Side chains at the interface of a minibinder and a phage infection protein

The starting design is a minibinder of 73 residues that lays one of its strands along a strand of its target, the phage infection protein from Lactobacillaceae, and rests a helix against a neighbouring loop. All structures and outcomes here are computed, not measured by experiment.

Target sequence: MEADKVKAIFSTDEDGYITGYQQEFWDGKEWQTPFDTTDAVEVAPGDIDTIVMGATKLIDGQFVLDTSKQAELEAEANKVIPTPEQQMINALGLQNAQLAAKVTTLTEKLGGES

Starting design: SNKVFSVRIRVRAIPKEEKERGKEPPPPQNVAKKLLREEEARRLIAETVANILNVLKGKKGIVVFIEVEVEEN

Co-folded model of the target and the binder:
């Protein structure tokens, strides 16, 4: 089944992941392409909406998401410095884990010396 | 700068008479979306706006809204 398609061009990084796109728009009377269409392809608008920047490639006319790359990008994004409140929560969590480990060690030492 | 920006440029178009009667413009359409370093992002915005104006040159009775959304990553 042929779906509605739009002309678009895509930008990629060194590894071929899509980093951007430009597409035609409706001006109220006709479609307009405010970009050089030499390398344009026709794609479904719904497929364009699935693009994850930096993690999606266009291979043989199909958008292919690299889920491992997506997870990498999300992990990098989460390295932003936490708020003071989050820092305190993280510190308390670490203290609880350290206390639990100390209790475990003491319990084993007492039991092991029988 | 090594910072990366997410740039989205969207367009809405409505006949001037309908806008003057208070009609709401249609849903916006993405015309560009890219992850770029700052200098490239500035260039994309300027070029995209200029290209939109070029393709609309001479068209009367249409009001165009151009929305640029920028987020530093």
């Amino acid at each position: 089944m042929e779906a509605d398609k739009v002309k678009a061009i895509f930008s990629t990084d060194e590894d071929g992941y899509i980093t951007g796109y430009q597409q035609e728009f409706w001006d109220g009377k006709e479609w307009q392409t405010p970009f050089d269409t030499t390398d344009a392809v026709e794609v479904a608008p719904g497929d364009i909406d699935t693009i994850v920047m930096g993690a999606t490639k266009l291979i043989d006319g199909q958008f292919v998401l690299d889920t491992s790359k997506q997870a990498e990008l999300e992990a990098e994004a989460n390295k932003v410095i936490p708020t003071p409140e989050q820092q305190m929560i993280n510190a308390l969590g670490l203290q609880n884990a350290q206390l639990a480990a100390k209790v475990t060690t003491l319990t084993e030492k007492l039991g092991g010396e029988s | 700068s090594n910072k990366v920006f997410s740039v989205r440029i969207r367009v809405r178009a409505i006949p001037k008479e309908e806008k003057e009667r208070g009609k709401e413009p249609p849903p916006p359409q993405n015309v560009a979306k890219k992850l770029l370093r700052e200098e490239e992002a500035r260039r994309l915005i300027a070029e995209t706006v200029a290209n939109i104006l070029n393709v609309l040159k001479g068209k009367k009775g249409i009001v165009v809204f151009i929305e640029v959304e920028v987020e530093e990553n």

On the binder's second strand, V31, K33 and L35 make backbone hydrogen bonds with target Q23, Y21 and T19. Binder V11, Q29, V31, I52 and V55 gather around target F25, while the second helix lies against target P34. Binder K59 forms salt bridges with target D27 and E30. Each variant is made from, and compared with, the best design so far, called the reference. At first this is the starting design.

The predicted outcome of V11→R is a large loss of binding. In the reference, this valine on the first strand touches the ring of target F25. The variant has no reliable bound structure, so we can only infer that a long, charged arginine fits badly in this nonpolar cluster. Valine stays.

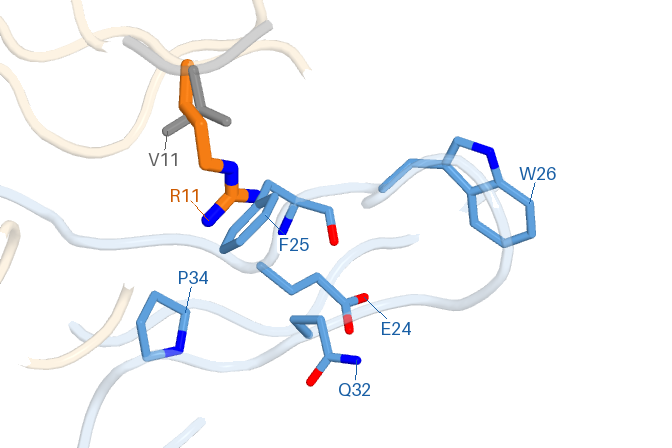
V11→R is laid onto the reference pose near target F25, W26 and P34, with the old side chain gray, the new one orange and target residues blue. Each close-up shows one of several predicted models, with close polar atoms joined by dashes; the discussion ignores those that don't recur across predictions.

With V31→E, the binder is expected to hold the target far more loosely than the reference does. V31 pairs its backbone with target Q23 and sets its side chain against target F25. Glutamate could in principle make the same backbone bond, yet no dependable pose emerges. The likely cost is a charge beside the aromatic ring, and the substitution is dropped.

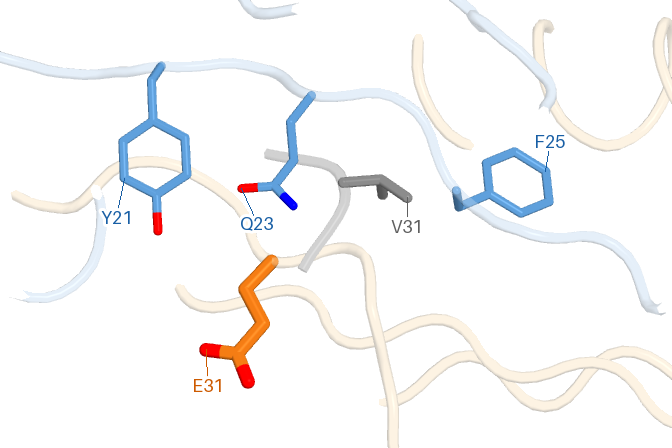
V31→E is laid onto the reference pose beside target Y21, Q23 and F25.

If K33→I is introduced, predicted binding stays about the same. On the second strand, isoleucine keeps the backbone bond to target Y21 and, like lysine, touches target Y21 and M53. This suggests that lysine serves here through its hydrocarbon stem more than its charge. The reference is unchanged.

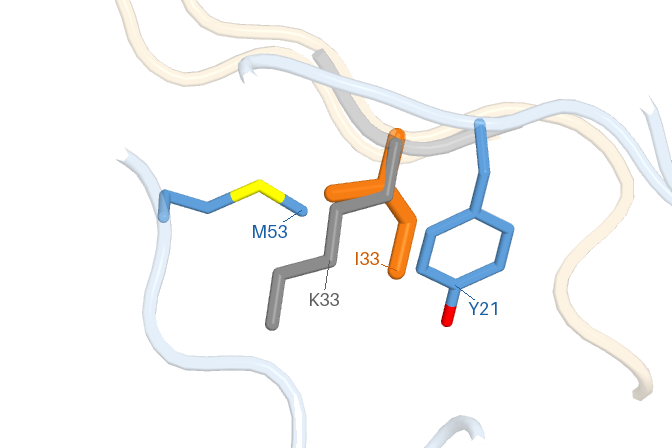
K33→I is shown with target Y21 and M53.

The computed outcome of N51→I is a loss of binding. This asparagine on the second helix rests on target P34 and hydrogen bonds to its backbone. Isoleucine is branched and wholly nonpolar, which may suit the spot less well, although the variant cannot be placed firmly enough to tell. N51 is retained.

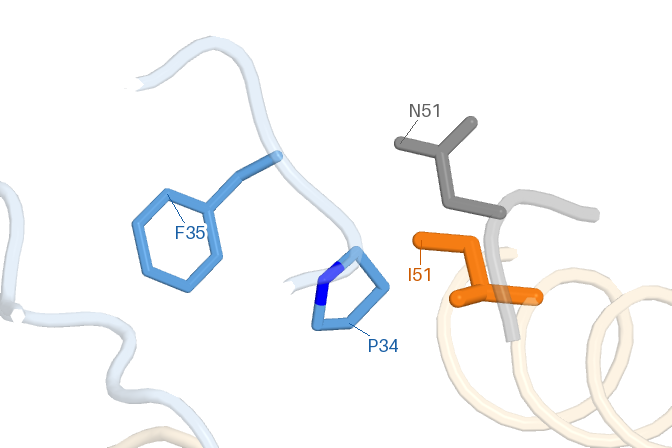
N51→I is shown with target P34 and F35.

The substitution K34→R gives a binder predicted to be looser than the reference. From the second strand, lysine hydrogen bonds to target S11 and lies against target G20 and Q22. The arginine variant has no well-defined pose. Since the charge is conserved, the broader, flatter tip of arginine is the plausible difficulty. Lysine stays.

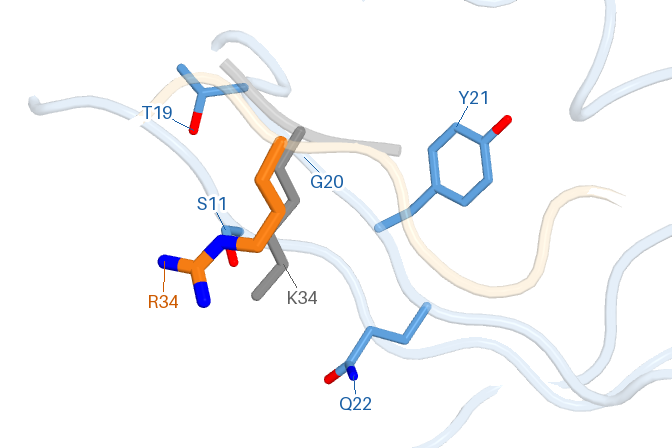
K34→R appears among target S11, G20 and Q22.

If V31→S is made, modelled binding weakens, and the bound arrangement becomes uncertain. Serine is small and polar, and offers little to replace the contact of valine with target F25. The loss is milder than with glutamate, consistent with a position that prefers nonpolar surface and tolerates charge especially poorly. V31 is kept.

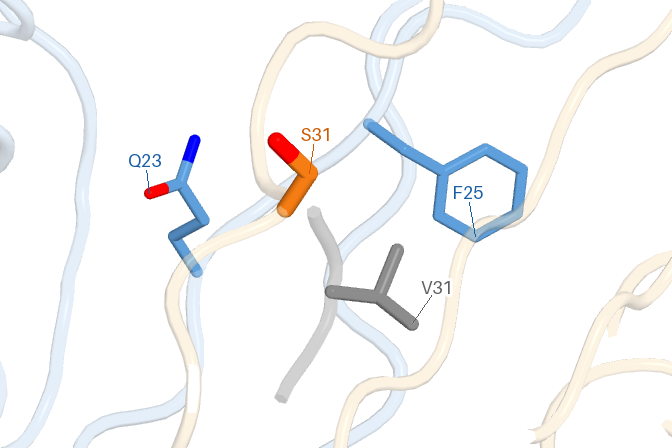
V31→S is laid onto the reference pose next to target Q23 and F25.

The outcome of N51→D is no real change in predicted binding. Aspartate still rests on target P34 but loses the hydrogen bond to its backbone, and binder L56 loses touch with target D27. That hydrogen bond therefore seems dispensable, and the trouble with isoleucine here more probably lies in its shape or lack of polarity. The reference keeps asparagine.

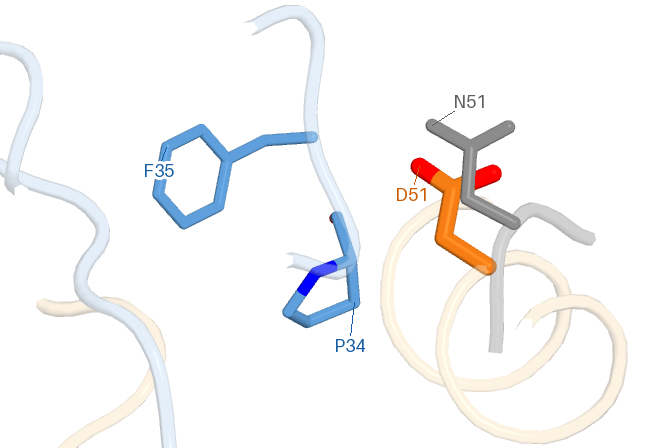
N51→D is shown beside target P34 and F35.

Taken together, Q29→Y, V31→S and V55→M give a binder computed to be far looser than the reference. All three original residues touch target F25. Binder Q29 also contacts target W26 and bonds to its backbone, and V55, on the second helix, meets target Q32 and P34. No trustworthy structure shows what replaces these contacts. V31→S is unfavorable alone, but the further loss cannot be divided between the other two. None is adopted.

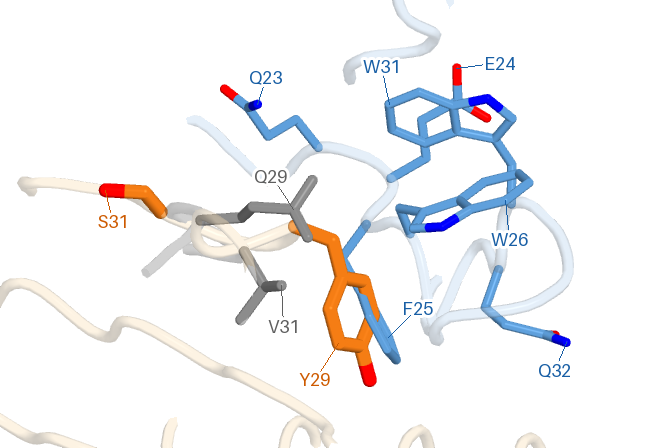
Q29→Y and V31→S are laid onto the reference pose near target Q23, F25 and W26.

If A13→I is introduced, predicted binding improves greatly. Alanine, on the first strand, touches only target D27, whereas isoleucine reaches target F25 as well. The pose shifts, and binder L56 trades its contact with target D27 for one with F25. Binder N30 loses its backbone bond to target Q23, and binder K34 its contact with target Q22. Fuller enclosure of the phenylalanine ring apparently outweighs these losses. This variant becomes the reference.

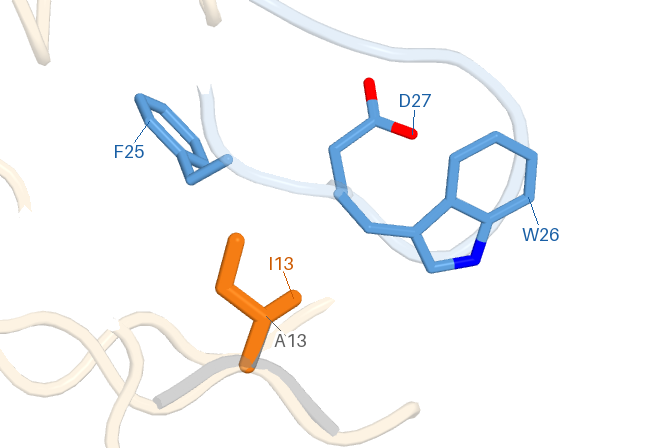
A13→I is shown with target F25, W26 and D27, the earlier binder laid onto the variant's pose.

The expected outcome of V64→M is no real change in binding. Neither valine nor methionine makes a lasting contact with the target from this position on the third strand, which fits the neutral result. The substitution is not carried forward.

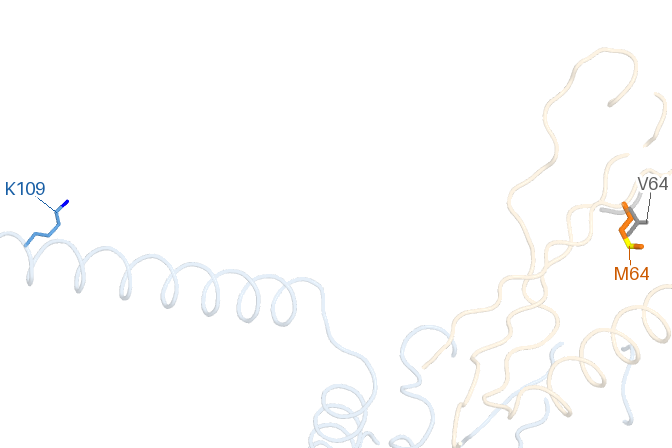
V64→M is shown with target K109.

The variant combining N30→P, K33→Q and V49→T is predicted to bind more loosely than the reference. Proline touches target Q23, as asparagine does. Glutamine keeps the contacts of lysine and adds a hydrogen bond to target Y21, while position 49, on the second helix, stays out of steady contact. Binder A32 and K34 even gain contact with target Q22, so the contacts do not explain the loss. Proline may strain the strand, or threonine the helix, but neither is isolated. The reference stands.

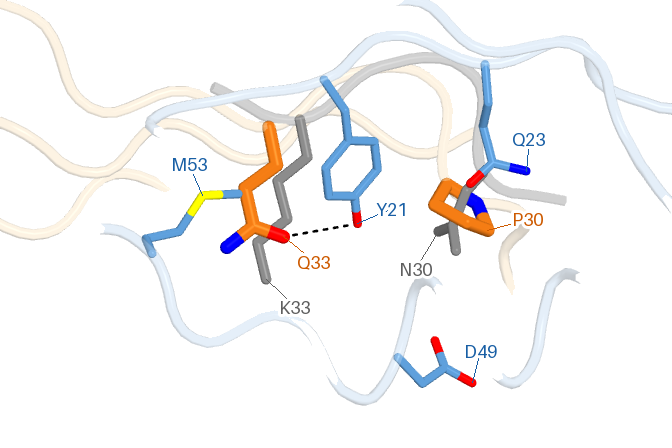
K33→Q and N30→P are shown with target Y21, Q23 and M53.

If I13→V, V63→I and E67→T are introduced together, computed binding stays about the same. Valine at 13 still reaches target F25 and D27, and the two third-strand positions make no steady target contact before or after. The pose shifts, restoring the backbone bond from binder N30 to target Q23. A smaller branched side chain thus appears adequate at 13, at least in this combination. The reference keeps I13.

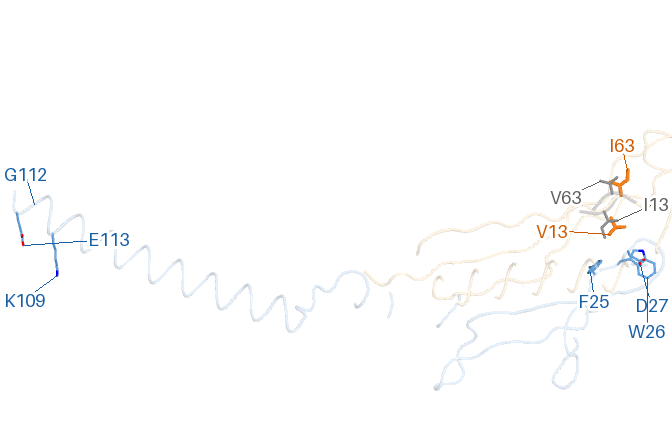
I13→V and V63→I are shown with target F25, D27, K109 and E113.

The predicted outcome of N30→Y, V31→K and E67→Y is a large loss of binding. In the reference, N30 touches target Q23, V31 lies against target F25, and E67 has no lasting target contact. The variant cannot be positioned reliably. Lysine at 31 is a natural suspect, given the other polar replacements there, but either tyrosine could contribute. All three are discarded.

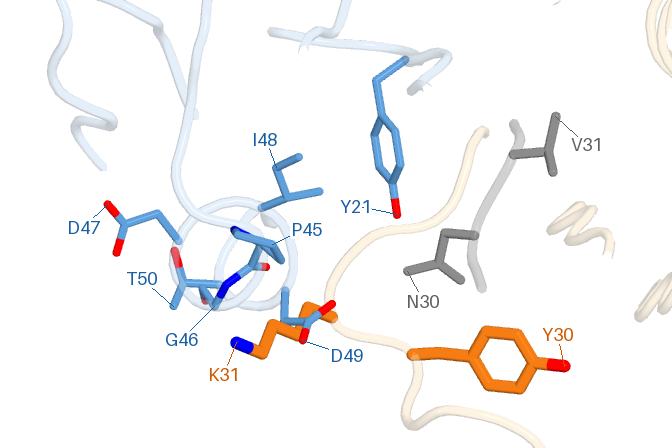
V31→K and N30→Y are laid onto the reference pose with target Y21, D47 and D49.

With G58→V, the modelled binder is far looser than the reference. This glycine lies in the loop after the second helix and makes no steady target contact, and the variant has no dependable pose, so contacts offer no explanation. Glycine can adopt backbone angles that valine disfavors, and the loop may need them to position nearby binder L56 and K59. Glycine stays.

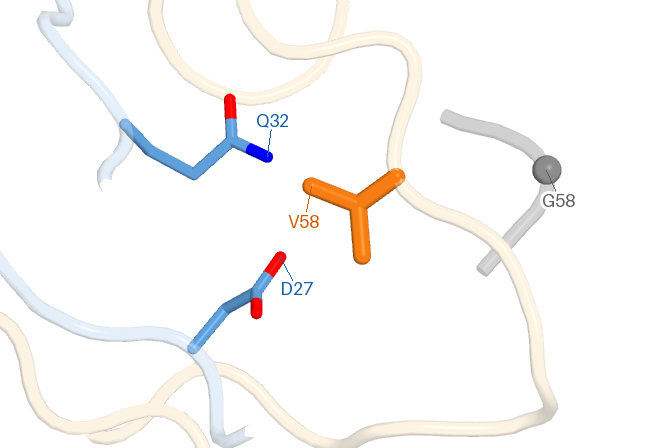
G58→V is laid onto the reference pose with target D27 and Q32.

If N30→I is introduced, binding is predicted to improve. Asparagine at this second-strand position lies against target Q23, whereas isoleucine meets the ring of target Y21. The pose shifts, the backbone at position 30 bonds to target Q23, and binder K34 regains contact with target Q22. A nonpolar side chain against tyrosine is a reasonable source of the gain, though the shift may share in it. This variant, carrying I13 and I30, becomes the reference.

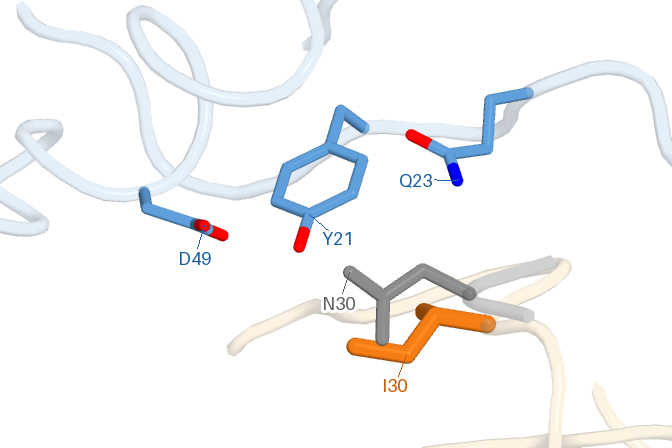
N30→I is shown with target Y21, Q23 and D49.

The computed outcome of I13→M, Q29→R and I52→L is a large loss of binding. Each original residue touches target F25, and they also contact target D27, W26 and P34, respectively. The variant yields no reliable complex. Reshaping three sides of the cluster at once may spoil its fit, but no single substitution can be blamed. The reference is unchanged.

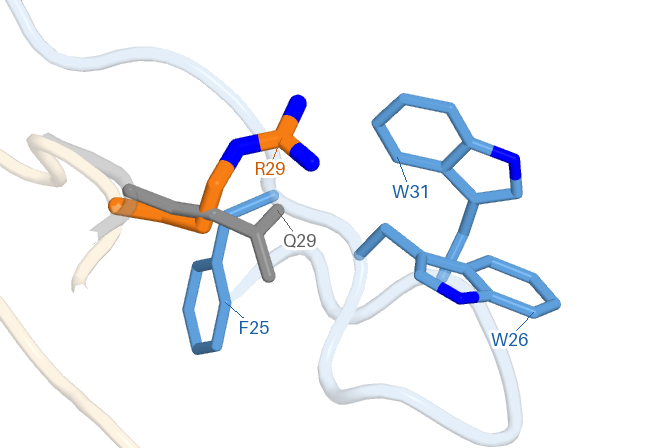
Q29→R is shown with target F25, W26 and W31.

The variant with V4→I, S6→L and K19→Y is expected to bind more tightly than the reference. These positions lie in a loop, the first strand and the first helix, and none makes steady contact with the target before or after. Direct contacts at these sites do not explain the gain. An effect on the binder's own fold is possible, and the credit belongs to the group. All three are carried forward.

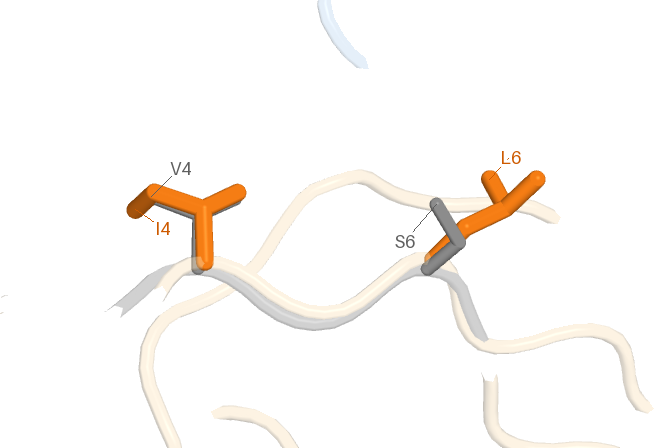
V4→I and S6→L are shown, with no target residue near enough to be drawn.

This last variant is the best overall and is predicted to bind far better than the starting design, with a confidently modelled interface. It carries V4→I, S6→L, A13→I, K19→Y and N30→I.

Final design: SNKIFLVRIRVRIIPKEEYERGKEPPPPQIVAKKLLREEEARRLIAETVANILNVLKGKKGIVVFIEVEVEEN

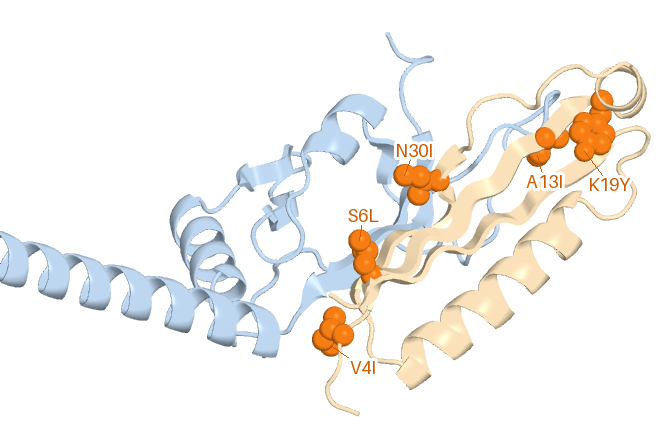
The whole final complex is shown with the target pale blue, the binder pale orange and the side chains that differ from the start as orange spheres.

Against this target, the predictions favor a binder that pairs a strand with target T19, Y21 and Q23, through binder positions 35, 33 and 31, and surrounds target F25 with nonpolar side chains. Binder V11, V31, I52, V55 and L56 form that enclosure, together with a branched residue at 13, either isoleucine or probably valine. Along the strand, they favor Q29 against target W26, isoleucine at 30 against target Y21, and lysine over arginine at 34, near target S11. Position 33 accepts lysine or isoleucine against target Y21 and M53. Position 51 does best with a small polar residue beside target P34, and binder K59 keeps its salt bridges to target D27 and E30, although no variant tests it.

The predictions disfavor arginine at binder position 11, polar or charged residues at 31, isoleucine at 51 and valine in place of the loop glycine at 58. They also argue for caution in changing several of the residues around target F25 at once.